# Substitutions in a nanobody against a DUF982 domain-containing protein

The binder covered a surface of strands and loops, with an adjoining helix, on a DUF982 domain-containing protein from the Rhizobium/Agrobacterium group. The binder was a 126-residue nanobody (VHH) that met this surface with all three CDRs and part of its framework. All structures and outcomes described here were predicted by computation, and none was measured.

Target sequence: MLTLRWDKPVRAGGHLIFGPLEAHNFMISDWPHLKDRDFAIAENAILAALDGRQSPDEAREKFEAALKSAQLN

Starting nanobody: EVQLLESGGGEVQPGGSLRLSCAASGFTLSKYVLSWYRQAPGKQREWVSTINPGGYTFFAESVKGRFTISRDNAKNTLYLQMSSLRAEDTAVYYCAADEVEYGGGYYRLLSPYQYWGQGTLVTVKP

Modelled complex:
Amino acid sequence: MLTLRWDKPVRAGGHLIFGPLEAHNFMISDWPHLKDRDFAIAENAILAALDGRQSPDEAREKFEAALKSAQLN
Amino acid sequence: EVQLLESGGGEVQPGGSLRLSCAASGFTLSKYVLSWYRQAPGKQREWVSTINPGGYTFFAESVKGRFTISRDNAKNTLYLQMSSLRAEDTAVYYCAADEVEYGGGYYRLLSPYQYWGQGTLVTVKP
């Protein structure tokens, strides 16, 4: 039931992402086939945030970097 | 067809309060992600606050604890309540709307267009 949120909305591939779980779902469902280093960093940060090991806001920063690298921003 | 109209701007002393309104016509606000942005002279437009269809609210760090965002679905109006105003809050404030549908675990944009109002000026006196 608990839904984690990060500090601001992120625009991703023409969609709006409000937290780590939504970002995780987007990365599974709608990410391009080529996945670079920034994707891997974001994936790890998002999973860490979902586990309570890292802040959601830090995960948002990594997610935004991955979106920029994939030209999804 | 879709129009957003901001109002409520004006001059205010430091520490004062204002409530901005954004009246929508041509669509039902409850189905949209609604945001406030601002642009100070000579600066890029910056995000201020967002409310999503689920009612969750988000704020830029510079306004947290001073601004609140809400909507009144019966009046089809978005609000930004600003308090403890500072000189750096001086800007033209814009409301914006994104048409969305929740699916697949996140909000999907139904349109590539973001709708914008014309802006309302807030001046916080030095």

Residues are numbered sequentially along each chain, without an antibody numbering scheme. Each mutant was made from and compared with the template, meaning the best design up to that point, initially the starting nanobody.

## Y106D

Against the target, the Y106D mutant was predicted to perform worse than the template. Tyr106 in CDR3 had rested against the target's His15, Ile17, Glu22, Asn25 and Phe26 and hydrogen-bonded to its Asp30. With aspartate, the binder could not be placed reliably. A short acid probably could not fill this space, and may have been repelled by the target's Glu22 and Asp30.

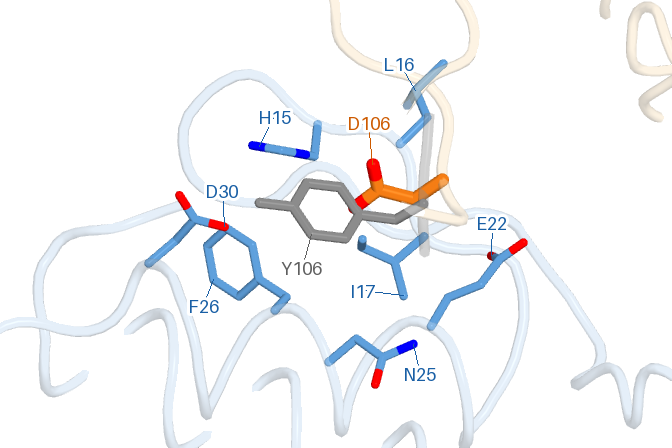
Y106D is shown with the old side chain in gray, the new one in orange, and target residues including His15, Phe26 and Asp30 in blue. Here and below, any dashes link polar atoms that lie close in one sampled model; a bond that most other predictions lack is treated as absent in the text.

## Y56G

Judged against the template, Y56G conferred diminished predicted binding. Tyr56 in CDR2 had lain against the target's Arg5, and the glycine mutant had no well-defined binding mode. Glycine left no side chain to meet the arginine and may also have loosened the loop.

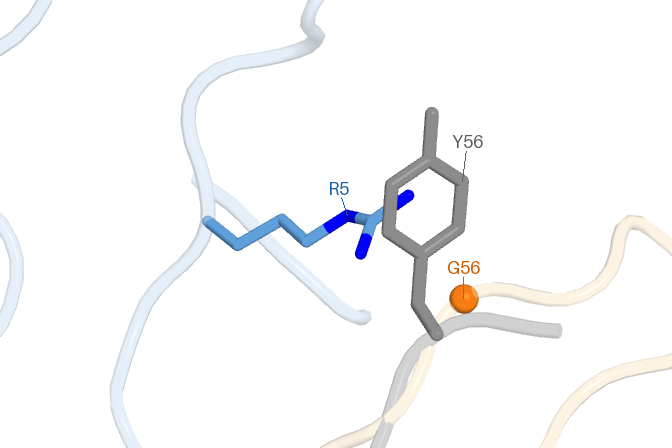
Y56G is shown beside the target's Arg5.

## G105A

When it came to G105A, modelled binding stayed about where it was. Gly105 in CDR3 had only grazed the target's Glu22 and Asn25, whereas alanine settled against Asn25. Elsewhere, binder Trp47 gained contact with target Asp7 and binder Leu109 with target Arg11, while binder Arg108 lost its salt bridge to target Asp30. These changes may have offset one another, and glycine was kept.

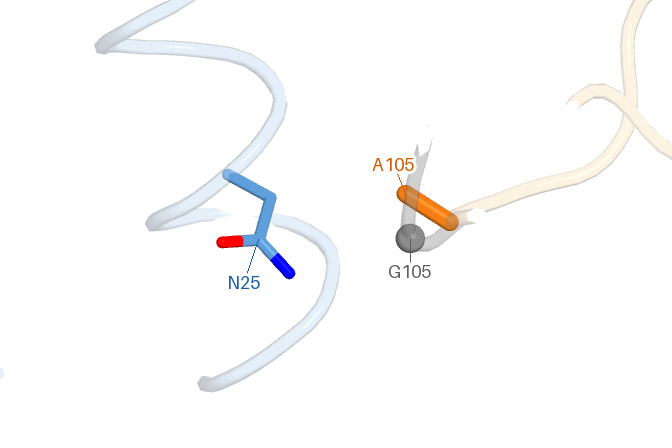
G105A is shown with the target's Asn25.

## D98F

The computed outcome of D98F was a less stable complex. Asp98 in CDR3 had formed a salt bridge with the target's Arg11 and leaned on its Leu16. Phenylalanine gave no dependable arrangement of the two proteins. It removed the charge and added a bulky ring, effects that this mutant alone could not separate.

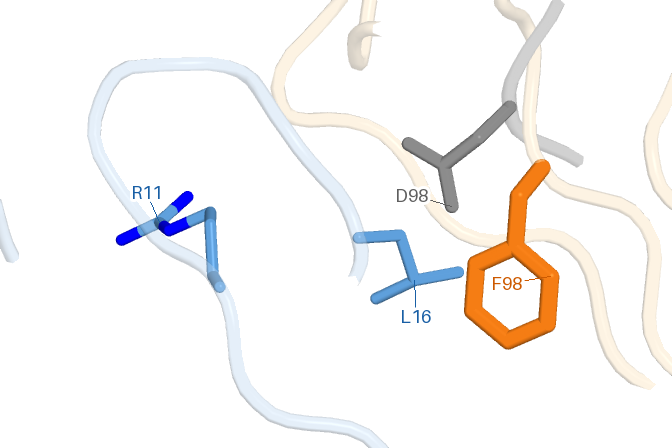
D98F is shown with the target's Arg11 and Leu16.

## N52W

N52W weakened the predicted interaction with the target. Asn52 in CDR2 had sat against the target's Phe18, and with tryptophan the binder's position became uncertain. The large indole probably needed more room than this site offered.

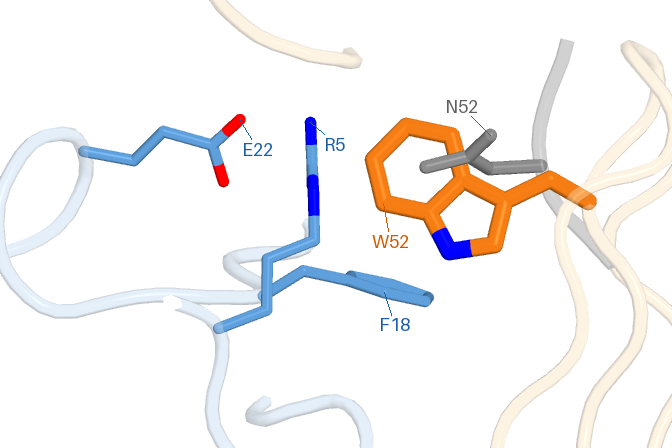
N52W is shown with the target's Arg5, Phe18 and Glu22.

## Y106A

Here Y106A lowered predicted binding. Alanine removed the ring that had spanned the target's strand and helix, along with the hydrogen bond to target Asp30, and no convincing complex emerged. Since a neutral replacement also fared worse, loss of the tyrosine seemed a better explanation for both mutants at this position than charge repulsion alone.

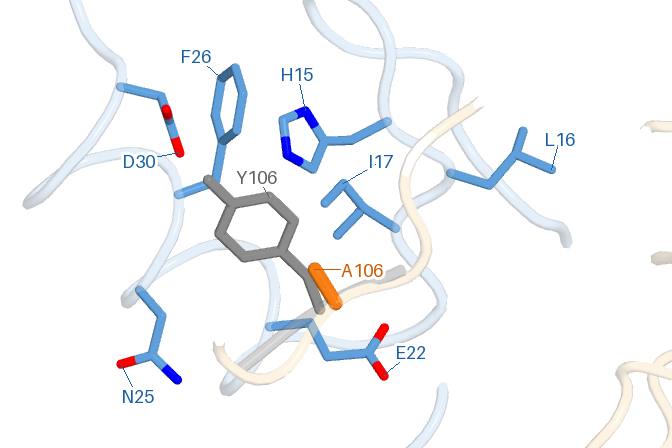
Y106A is shown among target residues including His15, Ile17, Phe26 and Asp30.

## G104Q

The G104Q mutant was predicted to perform on par with the template. Gly104 in CDR3 had brushed the target's Asn25, and glutamine extended this only to equally faint contacts with its Ser29 and Asp30. The position appeared to lie at the rim of the interface, and the substitution was not kept.

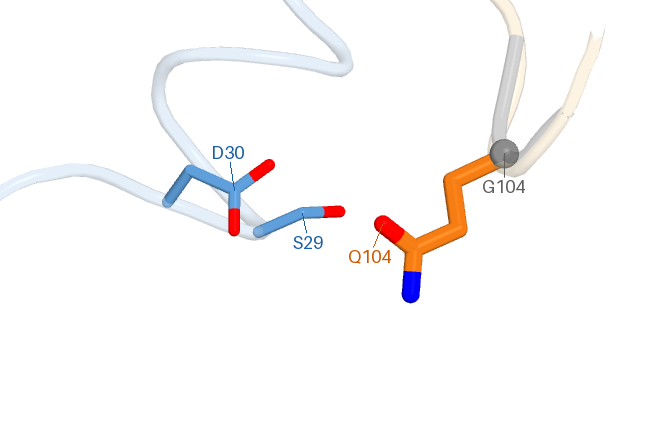
G104Q is shown near the target's Ser29 and Asp30.

## Y56D

Judged against the template, Y56D conferred greatly improved predicted binding. Like tyrosine, aspartate lay against the target's Arg5, but it also formed a salt bridge with it. Together with the glycine result, this suggested that the gain came from complementing the arginine's charge and not simply from removing the ring. The Y56D mutant became the template.

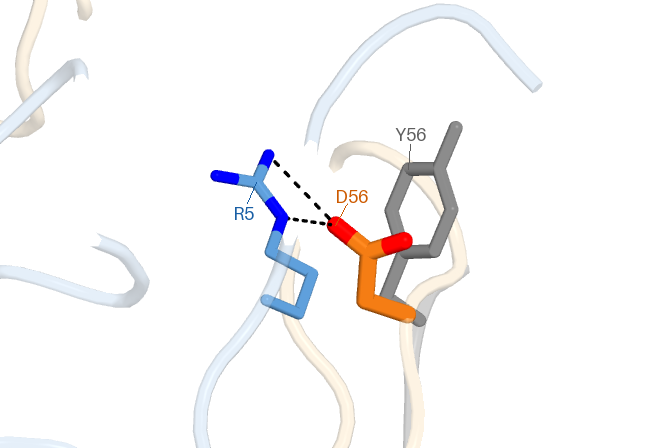
Y56D is shown beside the target's Arg5.

## F58E

With F58E, modelled binding got far worse. Phe58 in CDR2 had covered the target's Arg5, Pro9 and Phe18, and the glutamate mutant found no clear placement. Although the arginine was close by, a carboxylate was probably a poor partner for the nonpolar proline and phenylalanine rings.

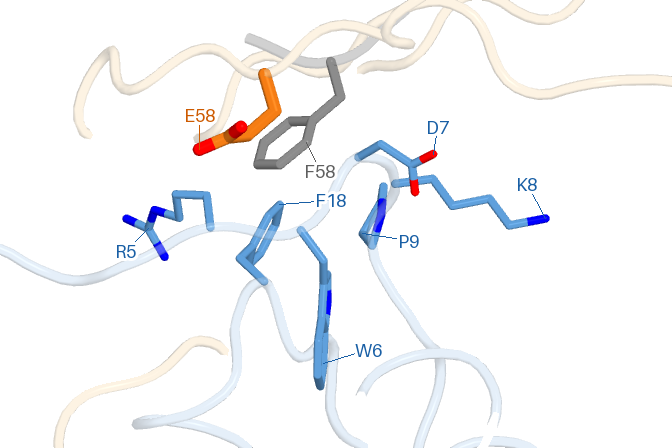
F58E is shown among target residues including Arg5, Pro9 and Phe18.

## D98V

D98V left the computed stability of the complex about unchanged. Valine gave up the salt bridge to the target's Arg11 and only skimmed its Leu16. The charge was thus apparently dispensable, which pointed to bulk as the likelier problem with D98F, although that mutant had a different template. Aspartate was retained.

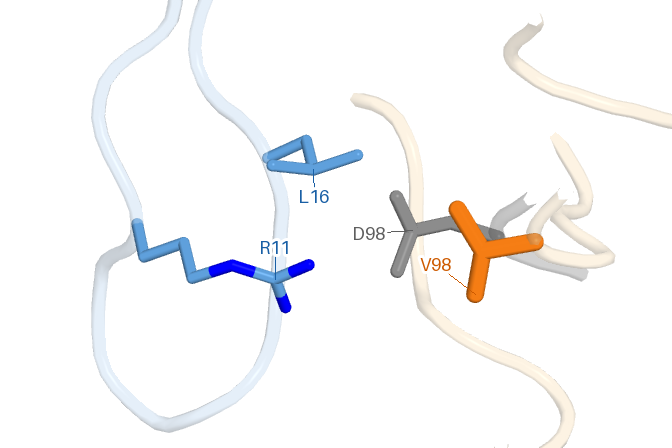
D98V is shown with the target's Arg11 and Leu16.

## T50Y

The thing to know about T50Y is that it greatly weakened the predicted interaction. Thr50 in CDR2 had fitted against the target's Pro9, and with tyrosine no trustworthy binding mode was obtained. The much larger side chain may have held the two surfaces apart.

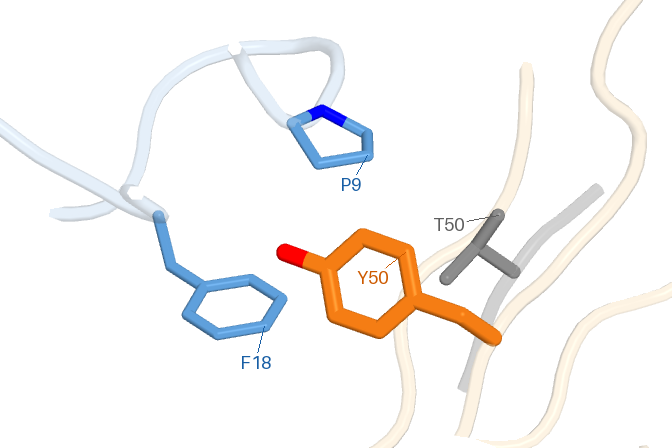
T50Y is shown with the target's Pro9 and Phe18.

## L109I

Here L109I raised predicted binding. At this CDR3 position, both leucine and isoleucine nestled against the target's Gly14, His15 and Leu16 and made a backbone hydrogen bond to His15, so the contacts did not explain the gain. A beta-branched side chain may have favored an extended backbone alongside the target's strand. L109I joined Y56D in the template.

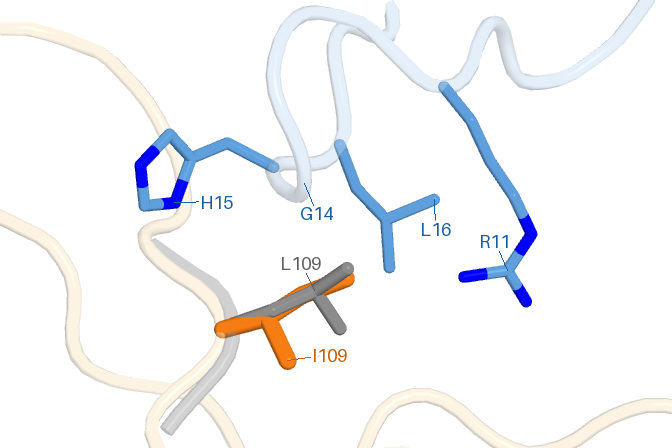
L109I is shown with the target's Arg11, Gly14, His15 and Leu16.

## V100A

Against the target, the V100A mutant was predicted to perform far worse than the template. Val100 in CDR3 had made only glancing contact with the target's Leu16, yet alanine left the complex poorly defined. So light a contact did not account for the loss, and valine may instead have supported the shape of CDR3.

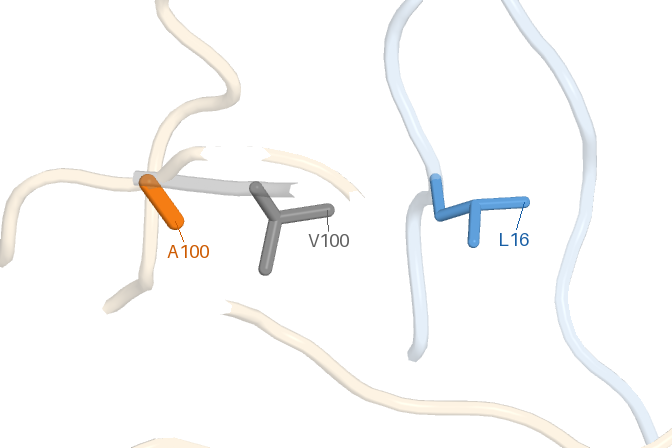
V100A is shown near the target's Leu16.

## D98E

Relative to the template, D98E conferred improved predicted binding. Glutamate kept the salt bridge to the target's Arg11 but no longer leaned on its Leu16. Binder Tyr106 gained contact with target Ser29, and binder Ile109 exchanged its backbone hydrogen bond to target His15 for one to the backbone of target Gly14. Binder Gly105 lost a backbone hydrogen bond to target Asn25, and binder Arg108 lost its salt bridge to target Asp30.

The longer, flexible acid may have let CDR3 settle differently while still reaching the arginine, without the bulk of a ring. D98E was carried forward with Y56D and L109I.

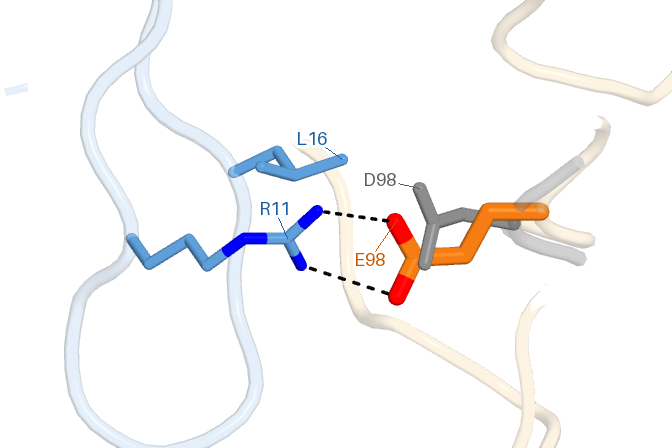
D98E is shown with the target's Arg11 and Leu16.

## G103R

When it came to G103R, modelled binding stayed about the same. Neither glycine nor arginine at this CDR3 position made lasting contact with the target, so the added charge apparently had no partner there. The template was unchanged.

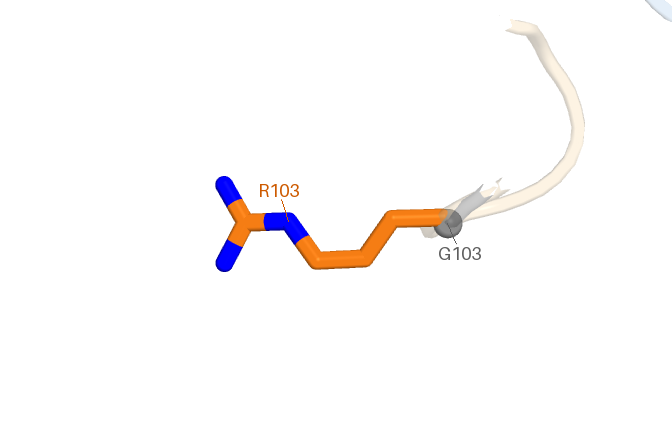
G103R is shown with no target residue close enough to be drawn.

## L29I

The computed outcome of L29I was a complex of much the same stability. Neither leucine nor isoleucine at this CDR1 position engaged the target consistently, and the conservative exchange presumably disturbed little within the binder. Leucine was kept.

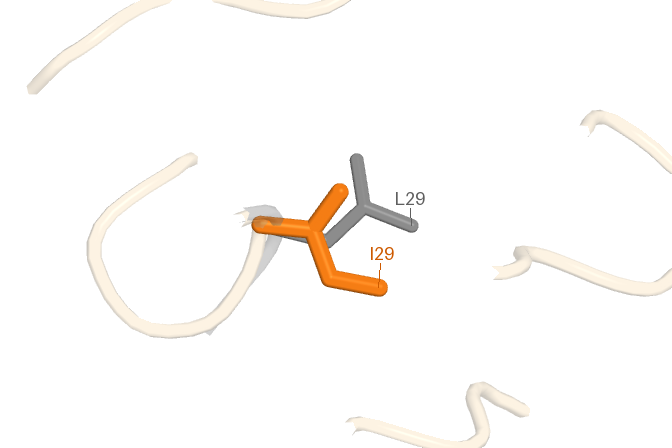
L29I is shown without target residues, none being near enough to draw.

## Y107M

Y107M weakened the predicted interaction. Tyr107 in CDR3 had paired its backbone with that of the target's Leu16 and rested on both Leu16 and Phe18. Methionine preserved the hydrogen bond and the Phe18 contact but lost the packing against Leu16. Binder Val33 also lost contact with target Phe18, while binder Tyr113 gained packing and a hydrogen bond with target Arg11. Those gains apparently did not make up for thinner coverage of the hydrophobic patch.

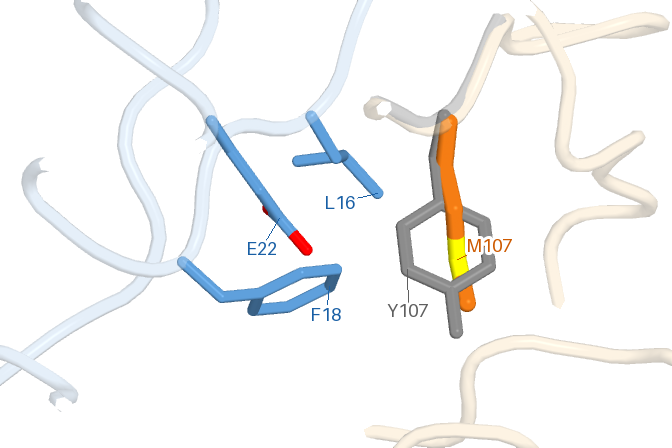
Y107M is shown with the target's Leu16, Phe18 and Glu22.

## N52M

Here N52M sharply lowered predicted binding. Asparagine had sat against the target's Phe18, whereas the methionine mutant could not be positioned with any certainty. Both larger, more hydrophobic replacements had now fared worse, suggesting that this position needed the compactness or polarity of asparagine despite its aromatic neighbor.

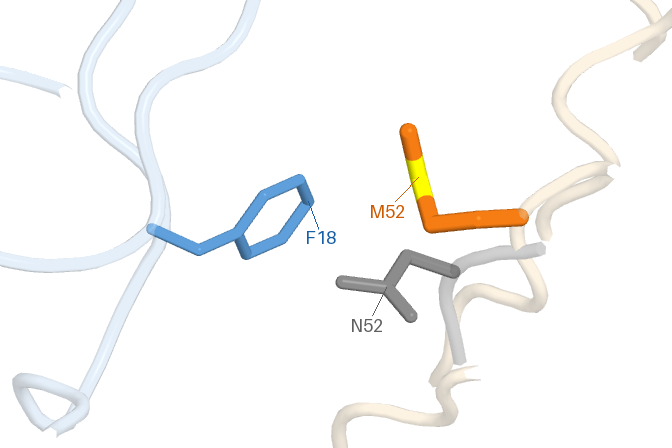
N52M is shown beside the target's Phe18.

## Y56D+L109I+D98E

The best design overall carried Y56D+L109I+D98E. It was predicted to bind far better than the starting nanobody, and its interface was modelled with confidence.

Final nanobody: EVQLLESGGGEVQPGGSLRLSCAASGFTLSKYVLSWYRQAPGKQREWVSTINPGGDTFFAESVKGRFTISRDNAKNTLYLQMSSLRAEDTAVYYCAAEEVEYGGGYYRILSPYQYWGQGTLVTVKP

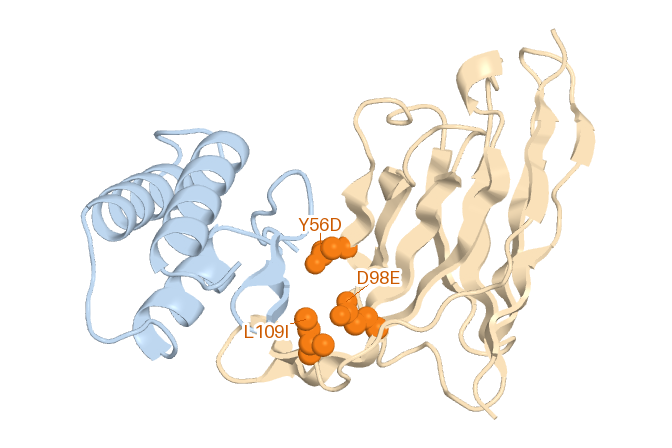
The whole final complex is shown with the target in pale blue, the binder in pale orange, and the side chains of Y56D+L109I+D98E as orange spheres.

## What the predictions favored against this target

The predictions favored acids facing two target arginines: binder Asp56 at Arg5, which gave the largest gain, and binder Glu98 at Arg11. At position 98 reach seemed to matter along with charge, since aspartate did about as well as valine.

Aromatic and branched side chains carried much of the remaining interface. Binder Tyr106 spanned the target's strand and helix, while binder Tyr107 and Val33 covered target Leu16 and Phe18. Binder Phe58, Thr50 and Trp47 surrounded target Pro9, although Trp47, like Val33, was never varied. Isoleucine was preferred to leucine at binder position 109, which, like position 107, hydrogen-bonded to the target's backbone.

In the binder, the predictions argued against replacing the rings at 58, 106 and 107, enlarging Thr50 or Asn52, shortening Val100, or placing glycine at 56 or phenylalanine at 98. The substitutions tried at 29, 103, 104 and 105, at or beyond the rim of the interface, offered no predicted benefit.